# Editing an antibody against a carrier domain-containing protein

Target, a carrier domain-containing protein from Anaerobiospirillum thomasii (residues unprefixed): MEIKNFISFLEDFLRSFCDDESIKLDENTTLSELPEWSSMALVSSLTTIQSNFNVVADLDKVYSAITVGDLYKAFQ

Starting antibody Fv (heavy chain H:, light chain L:, each numbered sequentially): VH: EVQLVESGGGLVQPGGSLRLSCAASGFTLSDYFMHWVRQAPGKGLEWVASILVTLGITSYADSVKGRFTISADTSKNTAYLQMNSLRAEDTAVYYCARDRDPDYPTGGFAYWGQGTLVTVSS VL: DIQMTQSPSSLSASVGDRVTITCRASQSISKQLAWYQQKPGKAPKLLIYSATKLQSGVPSRFSGSRSGTDFTLTISSLQPEDFATYYCQQLYDFPLTFGQGTKVEIK

A model of the two together, with the target as the first chain:
Amino acid sequence: MEIKNFISFLEDFLRSFCDDESIKLDENTTLSELPEWSSMALVSSLTTIQSNFNVVADLDKVYSAITVGDLYKAFQ
Amino acid sequence: EVQLVESGGGLVQPGGSLRLSCAASGFTLSDYFMHWVRQAPGKGLEWVASILVTLGITSYADSVKGRFTISADTSKNTAYLQMNSLRAEDTAVYYCARDRDPDYPTGGFAYWGQGTLVTVSS
Amino acid sequence: DIQMTQSPSSLSASVGDRVTITCRASQSISKQLAWYQQKPGKAPKLLIYSATKLQSGVPSRFSGSRSGTDFTLTISSLQPEDFATYYCQQLYDFPLTFGQGTKVEIK
Repeated sequence: MEIKNFISFLEDFLRSFCDDESIKLDENTTLSELPEWSSMALVSSLTTIQSNFNVVADLDKVYSAITVGDLYKAFQ
Repeated sequence: EVQLVESGGGLVQPGGSLRLSCAASGFTLSDYFMHWVRQAPGKGLEWVASILVTLGITSYADSVKGRFTISADTSKNTAYLQMNSLRAEDTAVYYCARDRDPDYPTGGFAYWGQGTLVTVSS
Repeated sequence: DIQMTQSPSSLSASVGDRVTITCRASQSISKQLAWYQQKPGKAPKLLIYSATKLQSGVPSRFSGSRSGTDFTLTISSLQPEDFATYYCQQLYDFPLTFGQGTKVEIK
């Protein structure tokens, strides 16, 4: 899974999840600074990412992630 | 047709236990969040618990943490609420509910069961 | 926890009236708010999702709006079947809290 494809997918997920086409992400985006990155957005994204990329999340790394780049590493 | 049917309500003494079931049809539980919402007589709605079934991720209201357990059995397409150490204030109609859309779980609870009454009384 | 403060707690209205119900979140919840209608002895029914979007099968006299953390449900012309209790719910963070409810009664 390449990080550019992950970021694009997560961006599309959040746009759909929040009904907001203006959302933009990069690997340095701080998750807590996104009003759309709620506990509901977090847990909902896990199954969608796992299915789309055929990967498994490390939940400890997911819950400790600060940036989009950190979240990407949870699926390595 | 999506359908949710709760069962397992009844009269129980304080400190007792009860297990509620939510039998689902018309969809596969594993794709969704499932929720329990309760309503005390003459009162408003209170969210109780949720489960994201595929990952087994759960969340609880503070009023029930440590006493209630939400779970699911995908082979029976059924969600459960195990209620332990019951108190008088747990008396309510308990509803199970499902999200509107599995890819959009913040779209509200579009499907509800009929509710099952739990009465906690001496 | 995010508190949802709903007002008024009750109101009396006549058929044909414009009715407005307000829900205020204790912090930002983005657009992650739903409105429900509940009649006595029945489960709640979803009316509005994502703050402004009308659920399938719900009459167009119902609408939702948002200004910051203030959310409004409007019934443009009240019908006899609209006498019920209305709830907002935030779906931004666990716990997924409801407002206290607004009972709409016939005048």

Every structure and binding effect described here is predicted by computation, not measured.

## The rim and the surface around M40

Problem: What do H:T54→S in CDR-H2 and H:D103→Y in CDR-H3 do to the starting design?

Solution: Predicted binding is unchanged, so the start remains the best design so far. H:T54 grazes T47, while the smaller serine finds no stable contact. Tyrosine only brushes T48 and S51, much as aspartate brushes T48. These peripheral contacts probably contribute little.

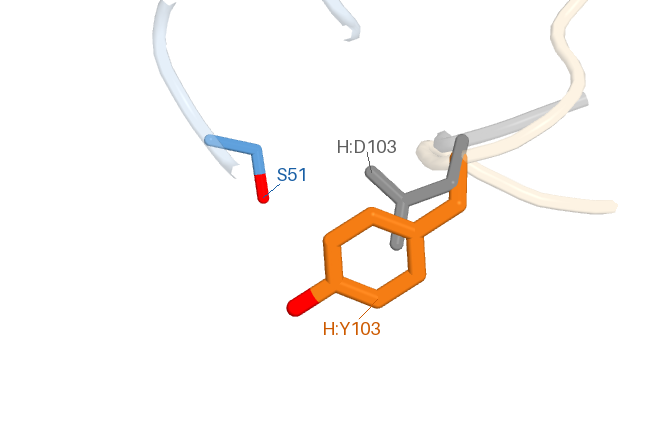
H:D103→Y near S51, with the old side chain overlaid in gray, the new one in orange and target residues in blue. Throughout, dashed lines are the polar contacts of just the one model drawn; the text counts only contacts that most of the models share.

Problem: How does CDR-L3 take L:L91→I and L:L96→M?

Solution: The pair is a predicted loss and is dropped. Position L:91 still grazes M40 and L:96 still packs against it. However, hydrogen bonds from L:Y92 to P35 and from L:F94 to S39 disappear, as does H:L52's packing on T47. Even conservative swaps may unsettle their neighbors.

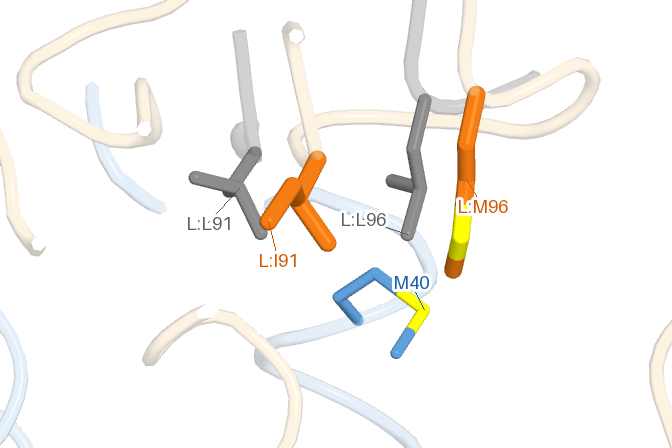
L:L91→I and L:L96→M beside M40.

Problem: What follows from L:K31→V in CDR-L1 together with L:L91→M?

Solution: This variant is a poorer predicted binder than the start. Before and after, these positions only skim D19 and M40 respectively, so the contacts do not explain the result. Removing a positive charge near the acidic D19 may matter.

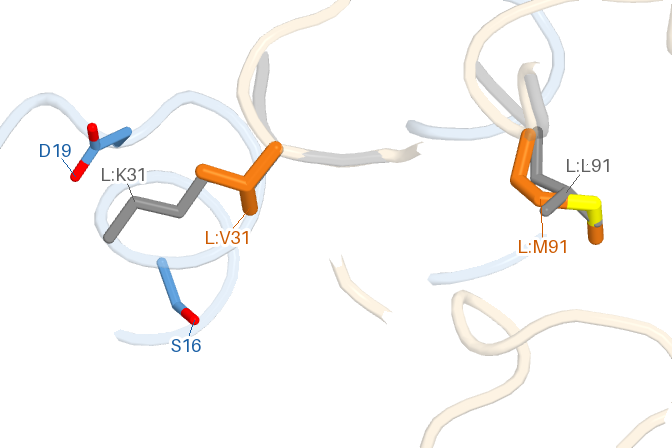
L:K31→V and L:L91→M, with S16 and D19.

## CDR-H2 and the target loop around S38

Problem: Do H:T54→Y and L:Y92→T suit the target?

Solution: Together they are computed to be unfavorable. H:Y54 reaches Q50. In CDR-L3, threonine keeps the backbone hydrogen bond to S38 and adds bonds to S38 and M40, but gives up tyrosine's packing on S38 and its bond to the P35 backbone. Extra hydrogen bonds need not make a better design.

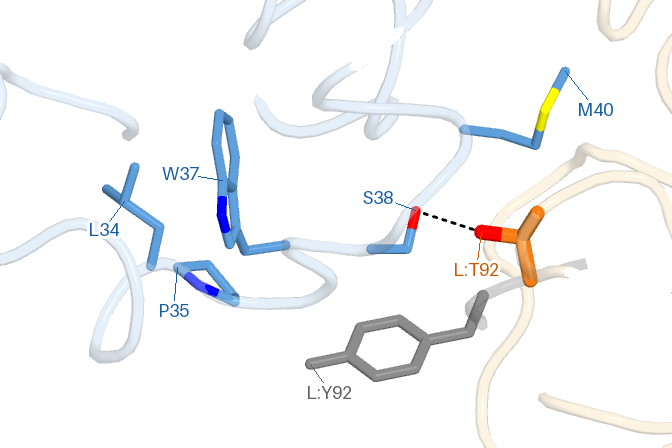
L:Y92→T among P35, S38 and M40.

Problem: What happens with H:I57→L in CDR-H2 and H:Y104→N in CDR-H3?

Solution: Predicted binding is reduced, and the antibody adopts a different pose. H:I57 packs against V43 and L59, whereas leucine meets A57 and L59. Asparagine loses tyrosine's faint contact with S16. Either edit could be behind the movement.

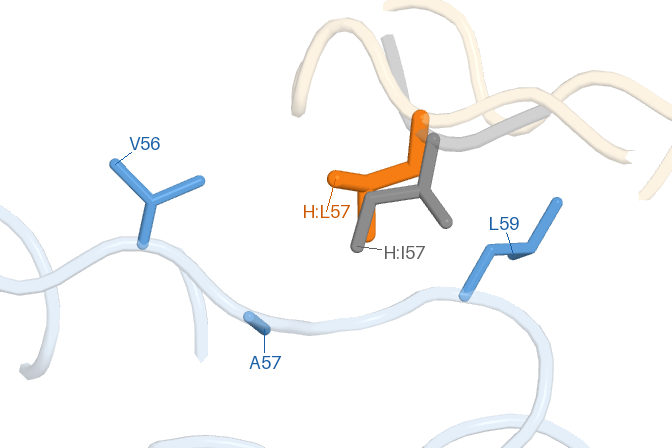
H:I57→L near V56, A57 and L59.

Problem: How do H:L55→I and L:L96→I compare with the start?

Solution: They are predicted to be tolerated, without an advantage, and are not kept. H:I55 extends its packing from L46 to T47, Q50 and L59, while L:I96 lets go of M40. Elsewhere, L:R66 gains a salt bridge to D19 and H:L52 leaves T47. Gains and losses plausibly cancel.

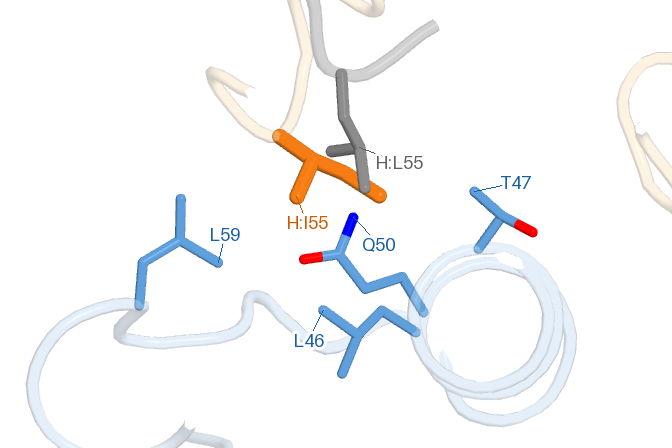
H:L55→I with L46, T47, Q50 and L59.

## CDR-H3 and CDR-L3 near F17 and M40

Problem: What is the effect of H:T106→N with L:Y92→E?

Solution: The result is a predicted loss. H:T106 packs against both F17 and M40, but the more polar asparagine holds only F17. Glutamate hydrogen-bonds to S38 and M40, yet brings a negative charge close to E36, where repulsion is likely.

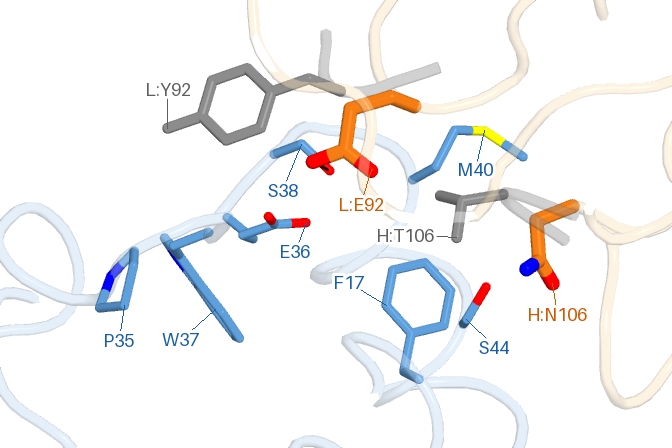
L:Y92→E and H:T106→N, with F17, E36, S38 and M40.

Problem: How does the start respond to H:Y104→N and L:L96→K?

Solution: The combination is predicted to be severely damaging. No reliable pose emerges, so new contacts cannot be read. H:Y104→N appeared earlier in a milder loss, which casts suspicion on the lysine: it puts a charge where leucine lies against the nonpolar M40.

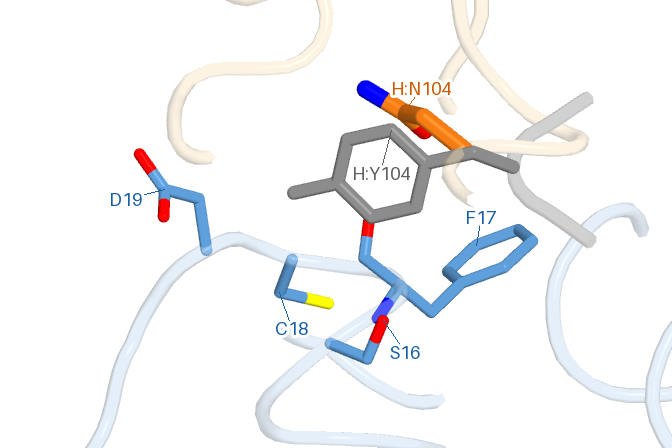
H:Y104→N laid onto the starting pose, near S16, F17 and D19.

Problem: What comes of pairing H:T106→M with L:Y92→S?

Solution: This is a much poorer predicted binder. Methionine, though hydrophobic, keeps F17 and loses M40. Serine makes backbone hydrogen bonds to S38 and M40 but lacks tyrosine's packing on S38 and its bond to P35. Thinner packing at both sites may be the cause.

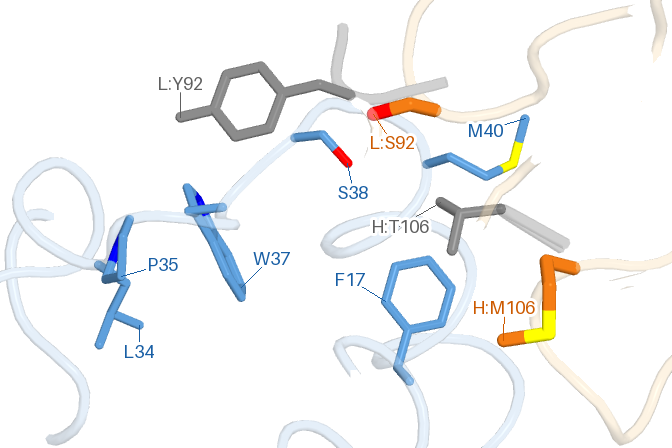
L:Y92→S and H:T106→M, with F17, P35, S38 and M40.

Problem: Where do H:D103→F and L:Y92→P lead?

Solution: They bring a large predicted loss, with no dependable pose. A similar ring at H:103, tyrosine, was tolerated, so proline is the likelier cause. It has no backbone NH to donate and restricts the loop's shape, just where the L:92 backbone bonds to S38.

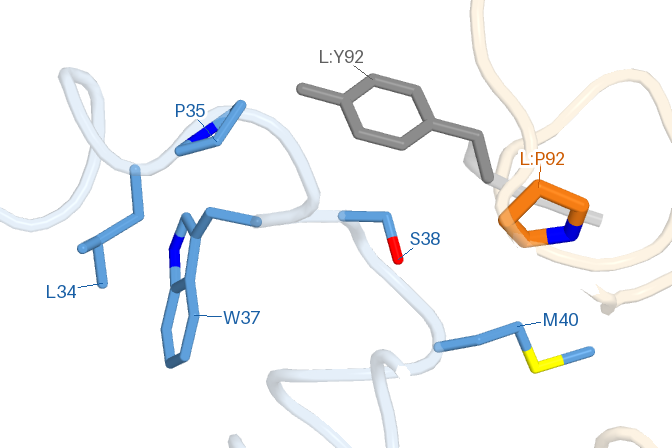
L:Y92→P beside P35, S38 and M40.

Problem: What do H:F33→L in CDR-H1 and H:T106→W achieve?

Solution: Predicted binding is improved, and this becomes the best design so far. Tryptophan retains F17 and M40 and also reaches F13 and S44, its broad ring seemingly well suited to this largely hydrophobic helical surface. H:L33 keeps V43 and adds M40. Elsewhere, H:T54 gains a hydrogen bond to Q50, while L:Y92 loses its bond to P35. The two edits' shares cannot be separated.

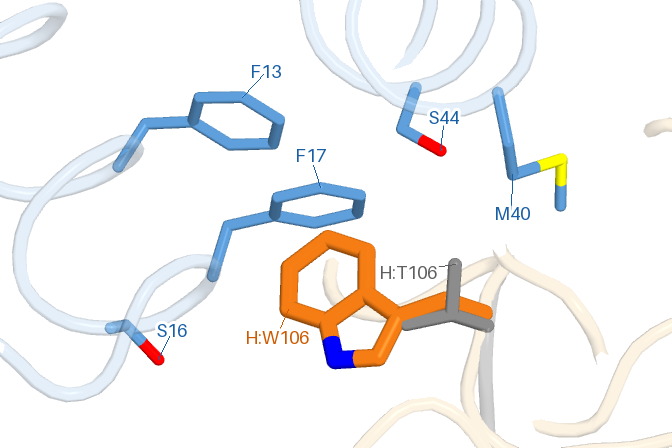
H:T106→W with F13, S16, F17, M40 and S44.

Problem: With H:L33 and H:W106 in place, how do L:D93→N and L:F94→L fare?

Solution: They are computed to be unfavorable and are discarded. L:D93 hydrogen-bonds to the side chain and backbone of S39, as suits a carboxylate at the start of a helix; asparagine merely brushes S38 and M40. Leucine keeps M40 but loses phenylalanine's packing on S39 and V43, along with the backbone bond to S39. The pose shifts, suggesting that this pair of positions anchors it.

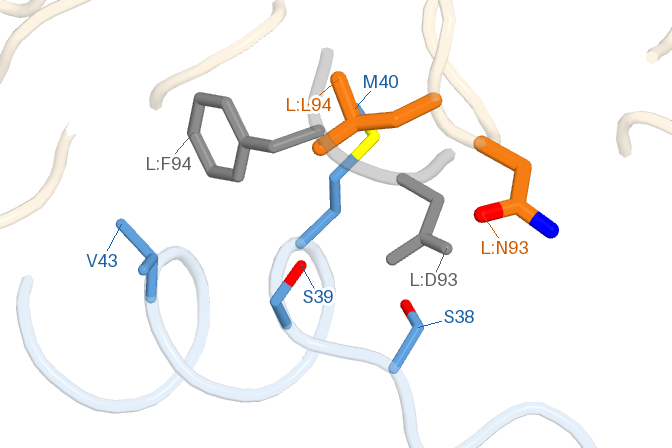
L:D93→N and L:F94→L, with S38, S39, M40 and V43.

Problem: What about H:P102→L and H:W106→F, both in CDR-H3?

Solution: Predicted binding falls below that of the best design so far. Leucine turns proline's slight contacts into packing on T47 and a backbone hydrogen bond to T48. Phenylalanine keeps M40 and S44 but loses F13 and F17, which suggests that tryptophan's reach matters.

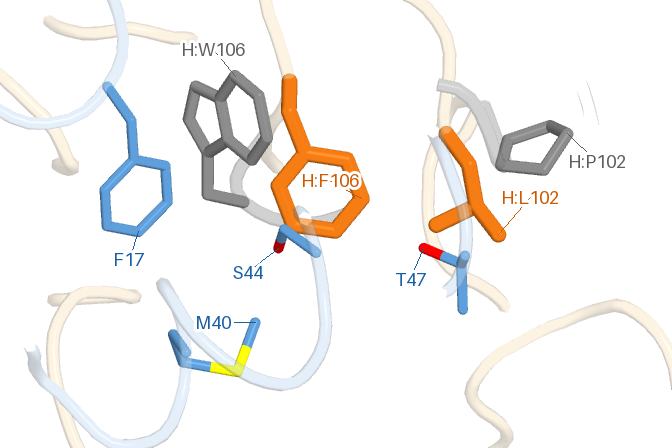
H:W106→F and H:P102→L, with F17, M40, S44 and T47.

## The E36 side and the L46 side

Problem: How do H:L55→V and L:Y92→F change the picture?

Solution: They yield a better predicted binder, and both are carried forward. Valine keeps A57 and trades L46 for L59, while H:I57 packs against V43 again. Phenylalanine loses the contact with F17 and the hydrogen bond to E36 that tyrosine has by this stage. It preserves packing on E36 and S38 and backbone bonds to S38 and M40, so the hydroxyl seems dispensable. The contacts offer no clear reason for the gain.

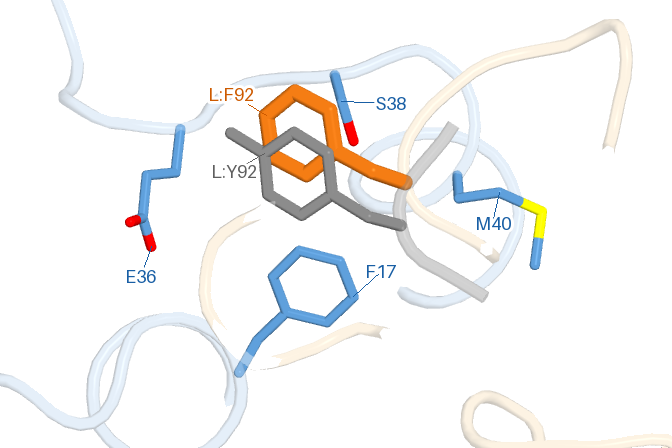
L:Y92→F with F17, E36, S38 and M40.

Problem: What results from adding H:G56→M in CDR-H2 and L:L96→D?

Solution: Predicted binding is sharply reduced, and neither edit stays. Methionine loses glycine's light touch on L59, aspartate leaves M40, and L:F92 loses its backbone bond to M40. Since L:I96 also left M40 in a tolerated variant, the trouble more likely lies in burying a charge or in replacing a flexible glycine.

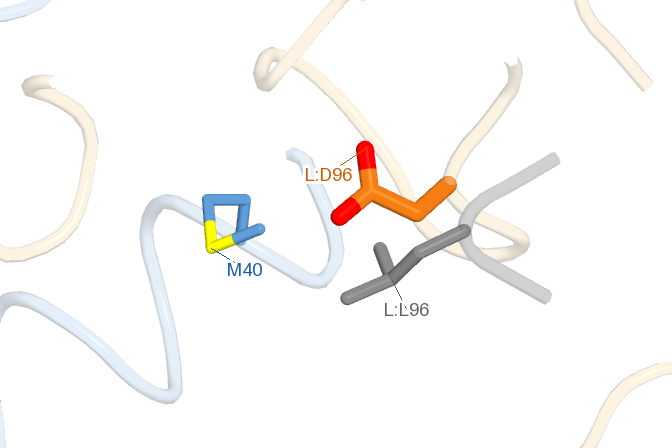
L:L96→D beside M40.

Problem: What do H:D103→P and L:F92→K do to the best design so far?

Solution: The pair is predicted to be advantageous and is kept. Lysine preserves the packing on E36 and S38 and the backbone bonds to S38 and M40, and adds a salt bridge to E36. Its long stem can apparently stand in for a ring while its tip complements the acid. Proline only grazes T48, where aspartate now has no stable contact, but may stiffen CDR-H3. H:W106 also gains T48, and H:L52 regains L46.

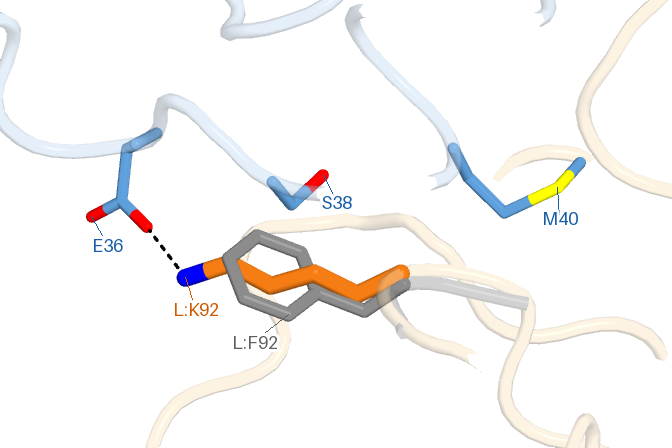
L:F92→K with E36, S38 and M40.

Problem: How does CDR-H2 then take H:L52→I and H:T54→K?

Solution: They are computed to be strongly unfavorable and are rejected. Isoleucine keeps L46 but exchanges T47 for V43. Lysine lies against Q50 and V56 without threonine's hydrogen bond to Q50. H:I57 loses V43 and H:W106 loses S44 and T48, so the disturbance seems to spread beyond the edited loop.

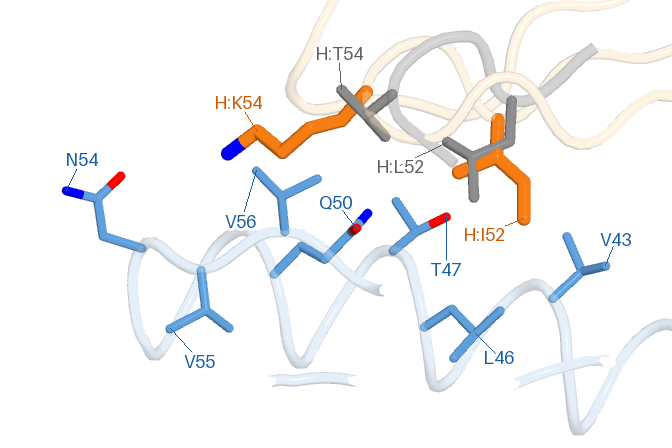
H:L52→I and H:T54→K, with V43, L46, T47, Q50 and V56.

## What the target wants from a binder

The best design overall carries H:F33→L, H:L55→V, H:D103→P, H:T106→W and L:Y92→K. It is a far better predicted binder than the start, and its interface is modelled with confidence.

Final sequence: VH: EVQLVESGGGLVQPGGSLRLSCAASGFTLSDYLMHWVRQAPGKGLEWVASILVTVGITSYADSVKGRFTISADTSKNTAYLQMNSLRAEDTAVYYCARDRDPPYPWGGFAYWGQGTLVTVSS VL: DIQMTQSPSSLSASVGDRVTITCRASQSISKQLAWYQQKPGKAPKLLIYSATKLQSGVPSRFSGSRSGTDFTLTISSLQPEDFATYYCQQLKDFPLTFGQGTKVEIK

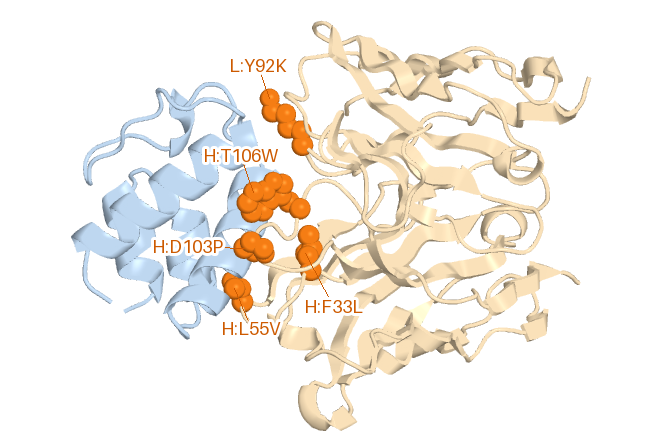
The final complex, with the target in pale blue, the binder in pale orange and the changed side chains as orange spheres.

Because edits came in pairs, preferences at single positions are inferences. The predictions favor tryptophan at H:106, spanning F13, S16, F17, S44 and T48. They favor nonpolar cover for M40 from H:L33, L:F94 and L:L96, and aliphatic side chains at H:33, H:52, H:55 and H:57 against V43, L46, T47 and L59. Threonine at H:54 supplies a hydrogen bond to Q50.

On the polar side, they favor aspartate at L:93 to bond with S39. At L:92 they favor a side chain large enough to pack on E36 and S38, preferably a positive one, with the backbone free to bond to S38 and M40.

The predictions argue against charge at L:96, against proline, small or acidic residues at L:92, against bulky replacements at H:54, and against shrinking H:W106.